# Tuning an antibody against F1RD40

One lysine stands out on the target, the protein with UniProt accession F1RD40: it projects from a strand and pairs with an aspartate from each chain of the starting antibody Fv. All structures and binding outcomes here are computational estimates, and none has been measured.

Target: FNISVQSGYEAISQELCVVTCLKDLTSVVDIKTSSRPAMIGSLTDGSTETFWESGDEDKNKTKSITISCVKGINASYVSVHVDNSRDIGNKVTSMIFLCGKAVEDLCRIKQIDLDSRHMGWVTSELPGGDHHVIKIELKGPENTLRVRQVKVLGWKEGESIKIAGQISASVAQQKNCEA

Starting antibody: VH: QVQLVQSGAEVKKPGASVKVSCKASGYTFTNYDINWVRQATGQGLEWMGWMNPYSGDTYYAQKFQGRVTMTRNTSISTAYMELSSLRSEDTAVYYCAREGWDYNYFDYWGQGTTVTVSS VL: QSVLTQPPSVSAAPGQKVTISCSGSSSNIGDHYVSWYQQLPGTAPKLLIYDNNKRPSGIPDRFSGSKSGTSATLGITGLQTGDEADYYCGTWDSSLSAGYVFGGGTKLTVL

The predicted pose of the binder on its target:
């Protein structure tokens, strides 16, 4: 049915879609970048042809994308699309995922290292529980870097979603949801 | 509760240097950048630069390149700003300010340190 | 001259609304988050607005911020005599001498 997973790592999302019927929540979360906020629209426009490029205000600082969820938003996965094969002078070679109730209480979830040719989605499962802030710290060999998309997958509390209707019998068969 | 406490007023002669301290409490000192901002009497705010207490990295406003040095001692949660080759136009109140976790806003300020440069 | 242009002064009566403008360019307000600071007489500046329109804890909602193009605006409703202060906008500027810049400041008088 409504398979909400569009990532290059859809094997993770397909399993959760069968059980929980995950949705793309990107439009209902607040997204902040460490620099060049005028380019945030490129992260959420559904296109991997546009990009956010970090600016000189964070040139010698940790570059980051921060996602804030209001009460009732349950984020389960965050996905980040980079294209080091196109973004030769703006590569992303490491991502650190953090989450917590507030920015002062963030805990590291995992670090994912990317090779210099990586092209596609990078996805982190978020721990269960009551977290409201997700931070993605980005590193690369250059003073600037590019990210082409961000997605947040999860569900909203209080939505009228039937498991059968959302992930219907056909979604249970779609555990192998091939992209 | 977050607090930034600065050293006391200084009177200096032209050509001297001044070093202002800023002691932080109520948060993890190394997690937030410290910025320095000055204000001459009856004038506006002038940004001088930032310092990352974790790494010691700095970035100075071009106007102060070569005259300003920003440092810290993490064991006592204290930031320092040293301005050399002082002139009368350096007479101002100097503030330290904590930069927010996602940069480019200053959420807590020290009380200010008055530096007077006179012959 | 300040990179960010603010009116030197504004005034209004208690209970009224004022707005304070901050004009810049694409290299600063256009591309970067804007903050606003209040400086009461004889005190350090205090953050009022960050990220264009967000209030830190403890700032009443009669203070608001907005941004359109290369201009930002601070709004203050329900003016009180205690709001009499200098107000500064601030943002990053990516022009030739990149760095943080403040507006020239606006003195608010409550009459």
């Amino acid at each position: 049915f409504n398979i909400s997973v569009q990532s290059g790592y859809e094997a993770i999302s397909q399993e959760l879609c069968v059980v929980t019927c995950l949705k793309d929540l990107t439009s209902v979360v607040d997204i902040k970048t460490s620099s060049r906020p005028a380019m945030i629209g490129s992260l959420t426009d559904g296109s991997t042809e546009t990009f956010w490029e970090s600016g000189d205000e964070d040139k010698n600082k940790t570059k980051s994308i921060t996602i804030s969820c209001v009460k009732g938003i349950n984020a389960s996965y965050v996905s980040v699309h980079v294209d080091n094969s196109r973004d030769i002078g703006n590569k992303v070679t490491s991502m650190i995922f953090l989450c917590g109730k507030a920015v002062e209480d963030l805990c590291r979830i995992k670090q994912i290292d990317l090779d210099s040719r990586h092209m596609g989605w990078v996805t982190s499962e978020l721990p269960g529980g009551d977290h409201h802030v997700i931070k993605i710290e980005l590193k690369g060999p250059e003073n600037t870097l590019r990210v082409r998309q961000v997605k947040v997958l999860g569900w909203k509390e209080g939505e009228s979603i039937k498991i059968a209707g959302q992930i219907s019998a056909s979604v249970a068969q779609q555990k192998n949801c091939e992209a | 509760q977050v607090q930034l406490v600065q050293s006391g007023a200084e009177v200096k002669k032209p050509g001297a240097s001044v070093k202002v301290s800023c002691k932080a409490s109520g948060y993890t000192f190394t997690n937030y950048d410290i910025n320095w901002v000055r204000q001459a009497t009856g004038q506006g705010l002038e940004w001088m630069g930032w310092m990352n207490p974790y790494s010691g990295d700095t970035y100075y406003a071009q106007k102060f390149q070569g005259r300003v040095t920003m440092t810290r001692n993490t064991s006592i949660s204290t930031a320092y700003m040293e301005l050399s080759s002082l002139r009368s136009e350096d007479t101002a109140v100097y503030y330290c300010a904590r930069e927010g976790w996602d940069y480019n806003y200053f959420d807590y300020w020290g009380q200010g340190t008055t530096v007077t440069v006179s012959s | 001259q300040s990179v960010l242009t603010q009116p030197p002064s504004v005034s209004a009566a208690p209970g009224q609304k004022v707005t304070i403008s901050c004009s810049g360019s694409s290299s600063n307000i256009g591309d970067h988050y804007v903050s606003w600071y209040q400086q009461l007489p004889g005190t350090a500046p205090k953050l009022l607005i960050y990220d264009n329109n967000k209030r830190p804890s403890g700032i009443p909602d009669r203070f608001s911020g907005s941004k359109s193009g290369t201009s930002a605006t601070l709004g203050i409703t329900g003016l009180q005599t205690g709001d009499e202060a200098d107000y500064y906008c601030g943002t990053w500027d990516s022009s030739l001498s990149a760095g943080y810049v403040f507006g020239g400041g606006t003195k608010l008088t409550v009459l």

Numbering is sequential along each chain, and antibody residues are marked heavy or light. Each candidate is made from and compared with the reference, the best design so far.

## Heavy N31→D, heavy Y105→H, light H32→N

Light H32 hydrogen-bonds to and rests against target E57, heavy Y105 grazes target K32, and heavy N31 has no steady contact. What does replacing them do?

Result: Predicted binding is about unchanged, and the reference stays. Light N32 touches target E57 without the hydrogen bond. New hydrogen bonds elsewhere, to target K32 and T33, may compensate.

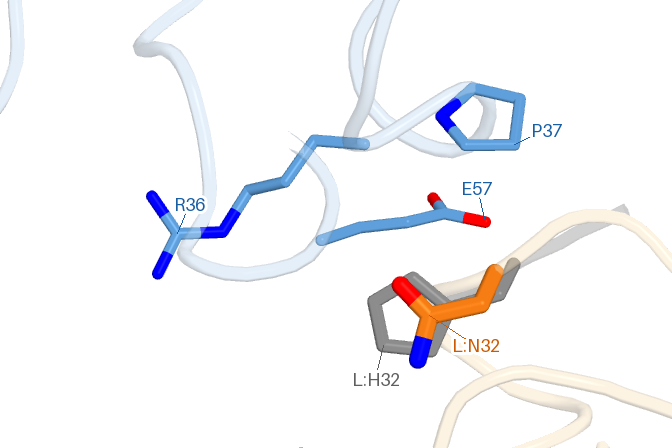
Light H32→N beside target R36, P37 and E57, with the old side chain gray, the new orange and the target blue. Each close-up shows one of several predicted models, with close polar atoms joined by dashes; the description keeps to bonds found in a majority of the models.

## Heavy N31→D, heavy S55→E, light H32→N

Neither heavy residue contacts the target steadily. What if both turn acidic while light H32, partner of target E57, is replaced?

Result: A predicted loss. The new acids find no partner, and light N32 lacks the hydrogen bond. Heavy D102 also shifts its salt bridge from target K32 to K135, which may contribute.

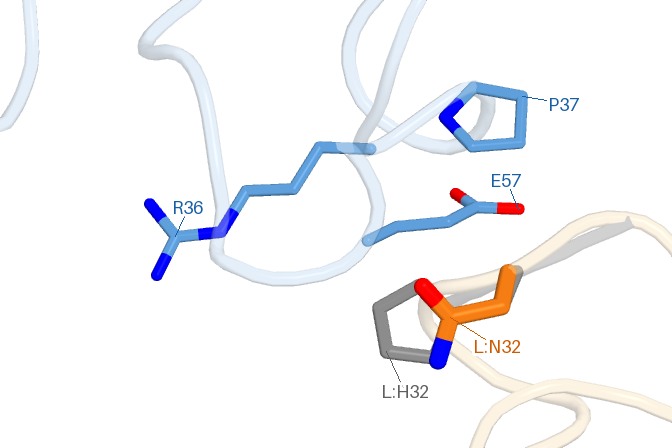
Light H32→N with target R36, P37 and E57.

## Heavy N31→D, heavy N104→Q, light H32→N

Heavy N104, in CDR-H3, brushes target S34 and E57. How does a longer amide fare alongside the two recurring changes?

Result: Predicted binding is far weaker. No reliable bound structure emerges, so contacts cannot explain the loss.

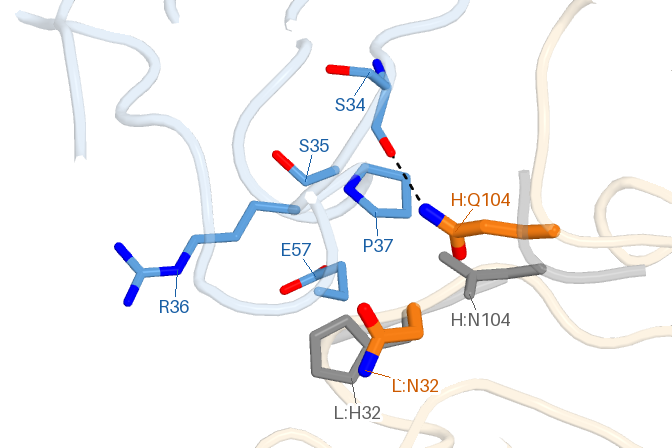
Light H32→N and heavy N104→Q near target S34, R36 and E57.

## Heavy N31→S, light H32→N, light S97→E

Of these three, only light H32 engages the target, at E57. Which way does this candidate go?

Result: It is computed to be unfavorable. Light N32 only skims target R36, P37 and E57, and the others gain no contact. A looser hold on E57 is a plausible cause.

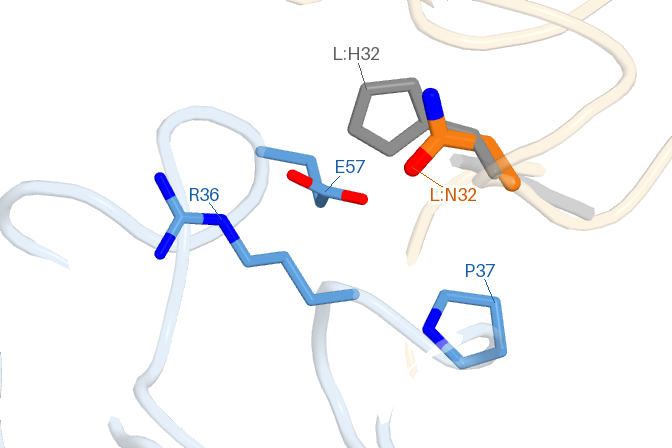
Light H32→N near target R36, P37 and E57.

## Heavy N31→D, light H32→K, light S35→H

Heavy N31 and light S35 lack steady contacts. What happens when they change and the CDR-L1 histidine facing target E57 becomes lysine?

Result: A predicted gain makes this the reference. Light K32 forms salt bridges with target D56 and E57, while the other two still have no partner. Its long, positive side chain probably suits the acidic pair enough to outweigh repulsion from nearby target R36, though the change is not tested alone.

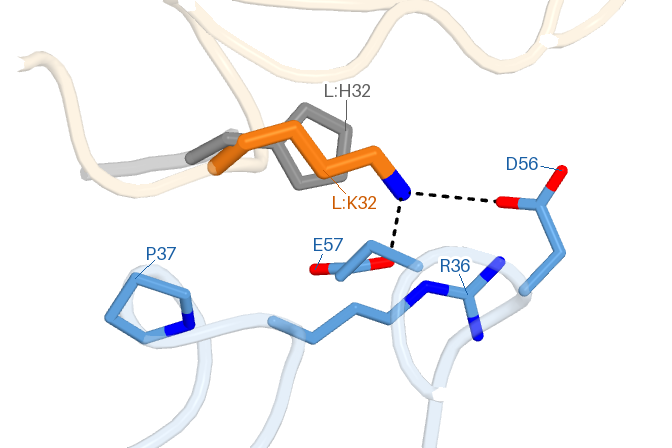
Light H32→K with target R36, P37, D56 and E57.

## Heavy Y59→W, light K32→N, light H35→S

Light K32 bridges target D56 and E57, whereas heavy Y59 and light H35 hold nothing on the target. How do their replacements fare?

Result: They are predicted to diminish binding. Light N32 still touches target E57, but the salt bridges vanish, as does one between light D31 and target R36. Lost charge pairing is the likely cost.

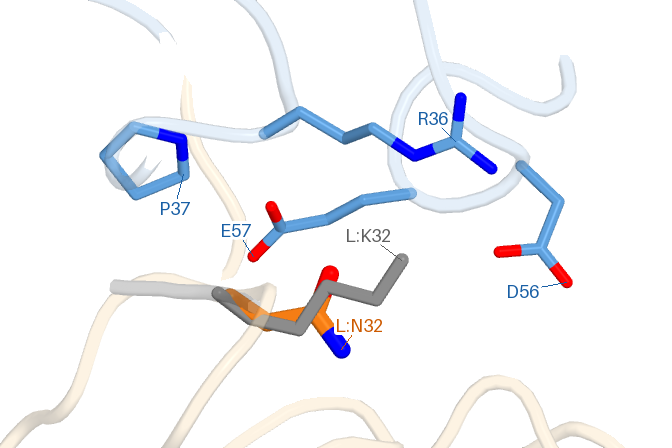
Light K32→N with target R36, P37, D56 and E57.

## Heavy N52→S, heavy N104→P

Heavy N52 has no steady contact, and heavy N104 lightly meets target S34, E57 and K59. What do serine and proline bring?

Result: A slight predicted loss. Heavy P104 and Y103 settle against target E57, but heavy D33 loses its salt bridge to target K61, perhaps tipping the balance.

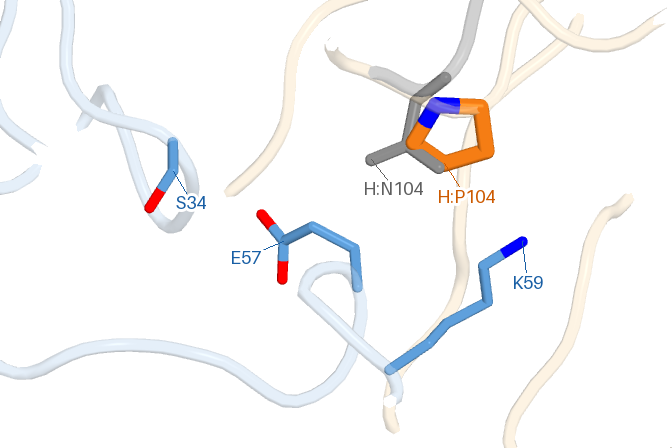
Heavy N104→P with target S34, E57 and K59.

## Light K32→N, light H35→S, light L96→Y

Light K32 pairs with the target's acids, while light H35 and L96 lack steady contacts. What follows from changing all three?

Result: A large predicted loss. Light N32 again touches target E57 without salt bridges, and light D31 releases target R36. Light Y96 gains no contact, so the extra size of this loss is unexplained.

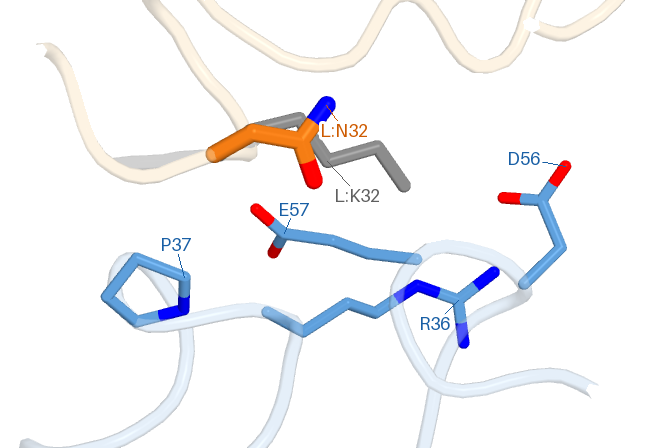
Light K32→N beside target R36, P37, D56 and E57.

## Heavy D31→S, heavy W101→F, light Y100→I

Here only heavy W101 meets the target, lying against V103 and hydrogen-bonding to its backbone. How does a candidate with a smaller ring compare?

Result: Predicted binding holds about level, and the reference stays. Heavy F101 only grazes target V103 and K135. New contacts from heavy Y103 to target K32 and T33 may offset the losses.

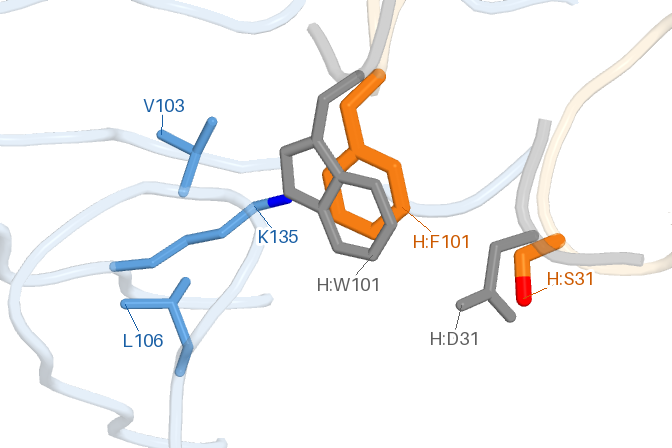
Heavy W101→F and D31→S with target V103, L106 and K135.

## Heavy N104→Q, light H35→R, light Y100→V

Heavy N104 skims target S34, E57 and K59, and neither light residue has a steady partner. What is the effect?

Result: Little predicted difference, so nothing is kept. Heavy Q104 hydrogen-bonds to the backbone of target S34 and leans on E57. Glutamine fits here, suggesting that the earlier large loss with it depends on the surrounding sequence.

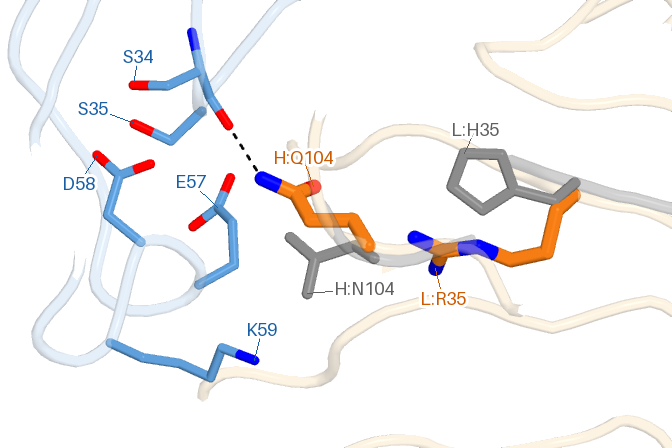
Heavy N104→Q and light H35→R near target S34, E57 and K59.

## Heavy D31→S, heavy W101→L, heavy N104→P

Heavy W101 holds target V103, heavy N104 brushes target S34, E57 and K59, and heavy D31 is unengaged. What does reshaping CDR-H3 do?

Result: Predicted binding is slightly stronger, and this becomes the reference. Heavy L101 meets target E104, while heavy P104 and Y103 close on target E57. Proline also appears in a slight loss, so any benefit seems to depend on context.

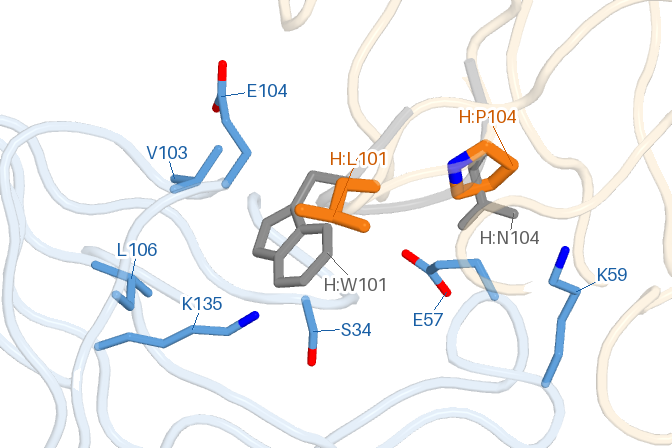
Heavy W101→L and N104→P with target E57, V103 and E104.

## Heavy N35→H, heavy L101→F, light G90→A

Heavy L101 rests on target E104, and the other two have no steady contact. What if a ring returns in this company?

Result: The changes are predicted to boost binding and are carried forward. Heavy F101 nestles among target T66, V103, L106 and K135, and its backbone hydrogen-bonds to target K32. The ring probably suits this largely nonpolar patch. Since it only grazes the patch in an earlier candidate, heavy P104, heavy H35 or light A90 may help position it.

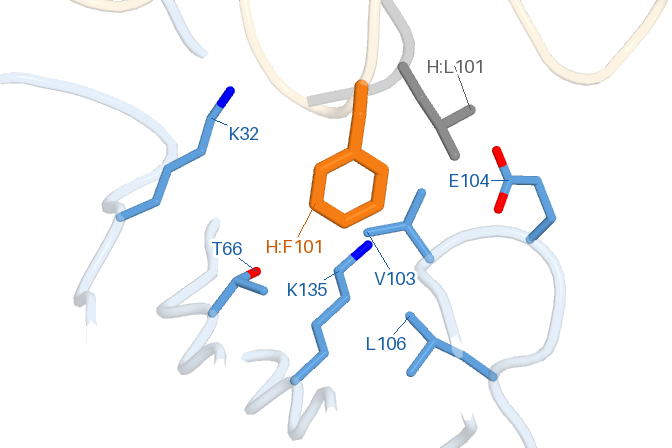
Heavy L101→F with target K32, T66, V103, L106 and K135.

## Heavy F101→D

Heavy F101 covers target T66, V103, L106 and K135. How does an acid fare near that lysine?

Result: Predicted binding is weaker. Heavy D101 keeps the backbone hydrogen bond but, within the patch, touches only target V103. This isolated change suggests that nonpolar coverage matters more here than negative charge.

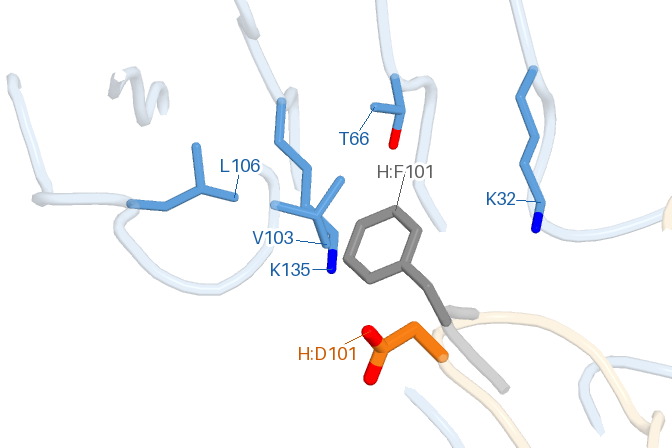
Heavy F101→D with target K32, T66, V103, L106 and K135.

## Light A90→G, light Y100→V

Neither CDR-L3 residue touches the target steadily. Does shrinking them matter?

Result: The pair is computed to be roughly neutral, and the reference stays. Neither gains a contact, and light A90 appears dispensable.

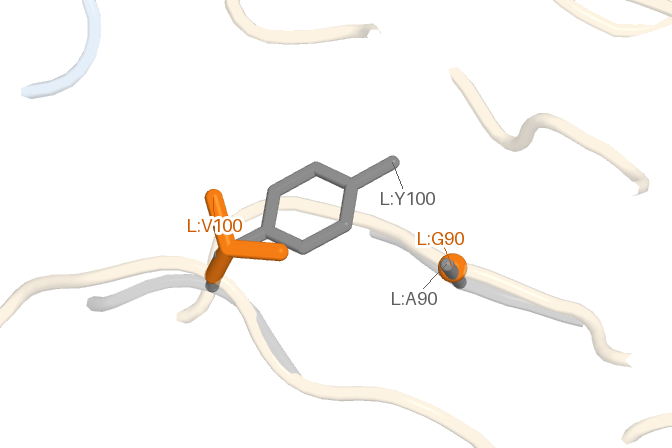
Light A90→G and Y100→V, with no target residue close enough to draw.

## The final design

The best design comes from the candidate with heavy N35→H, heavy L101→F and light G90→A, and its predicted binding is far stronger than the start's. Altogether it carries heavy N31→S, N35→H, W101→F and N104→P, with light H32→K, S35→H and G90→A.

Final antibody: VH: QVQLVQSGAEVKKPGASVKVSCKASGYTFTSYDIHWVRQATGQGLEWMGWMNPYSGDTYYAQKFQGRVTMTRNTSISTAYMELSSLRSEDTAVYYCAREGFDYPYFDYWGQGTTVTVSS VL: QSVLTQPPSVSAAPGQKVTISCSGSSSNIGDKYVHWYQQLPGTAPKLLIYDNNKRPSGIPDRFSGSKSGTSATLGITGLQTGDEADYYCATWDSSLSAGYVFGGGTKLTVL

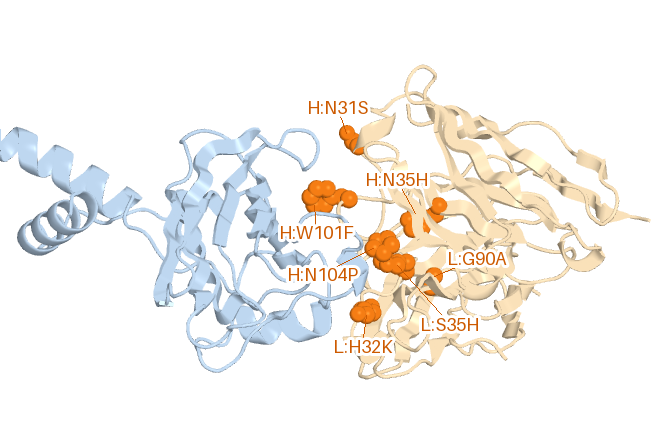
The final complex, target pale blue and antibody pale orange, with side chains that differ from the start as orange spheres.

## What this target wants

The predictions favor a long, positive side chain at light 32, facing target D56 and E57, and a well-seated phenylalanine at heavy 101, covering target T66, V103, L106 and K135. Heavy Y103, heavy P104 and light W92 add rings around target E57.

Complementary charges complete the modelled interface: heavy D33 and E99 meet target K59, heavy E99 also meets target K61, and heavy D102 meets target K135. Light D31, D51 and K54 pair with target R36, K32 and D30, respectively.

The predictions disfavor aspartate at heavy 101, and no candidate with asparagine at light 32 improves on its reference. Acids added where they have no partner show no clear predicted benefit.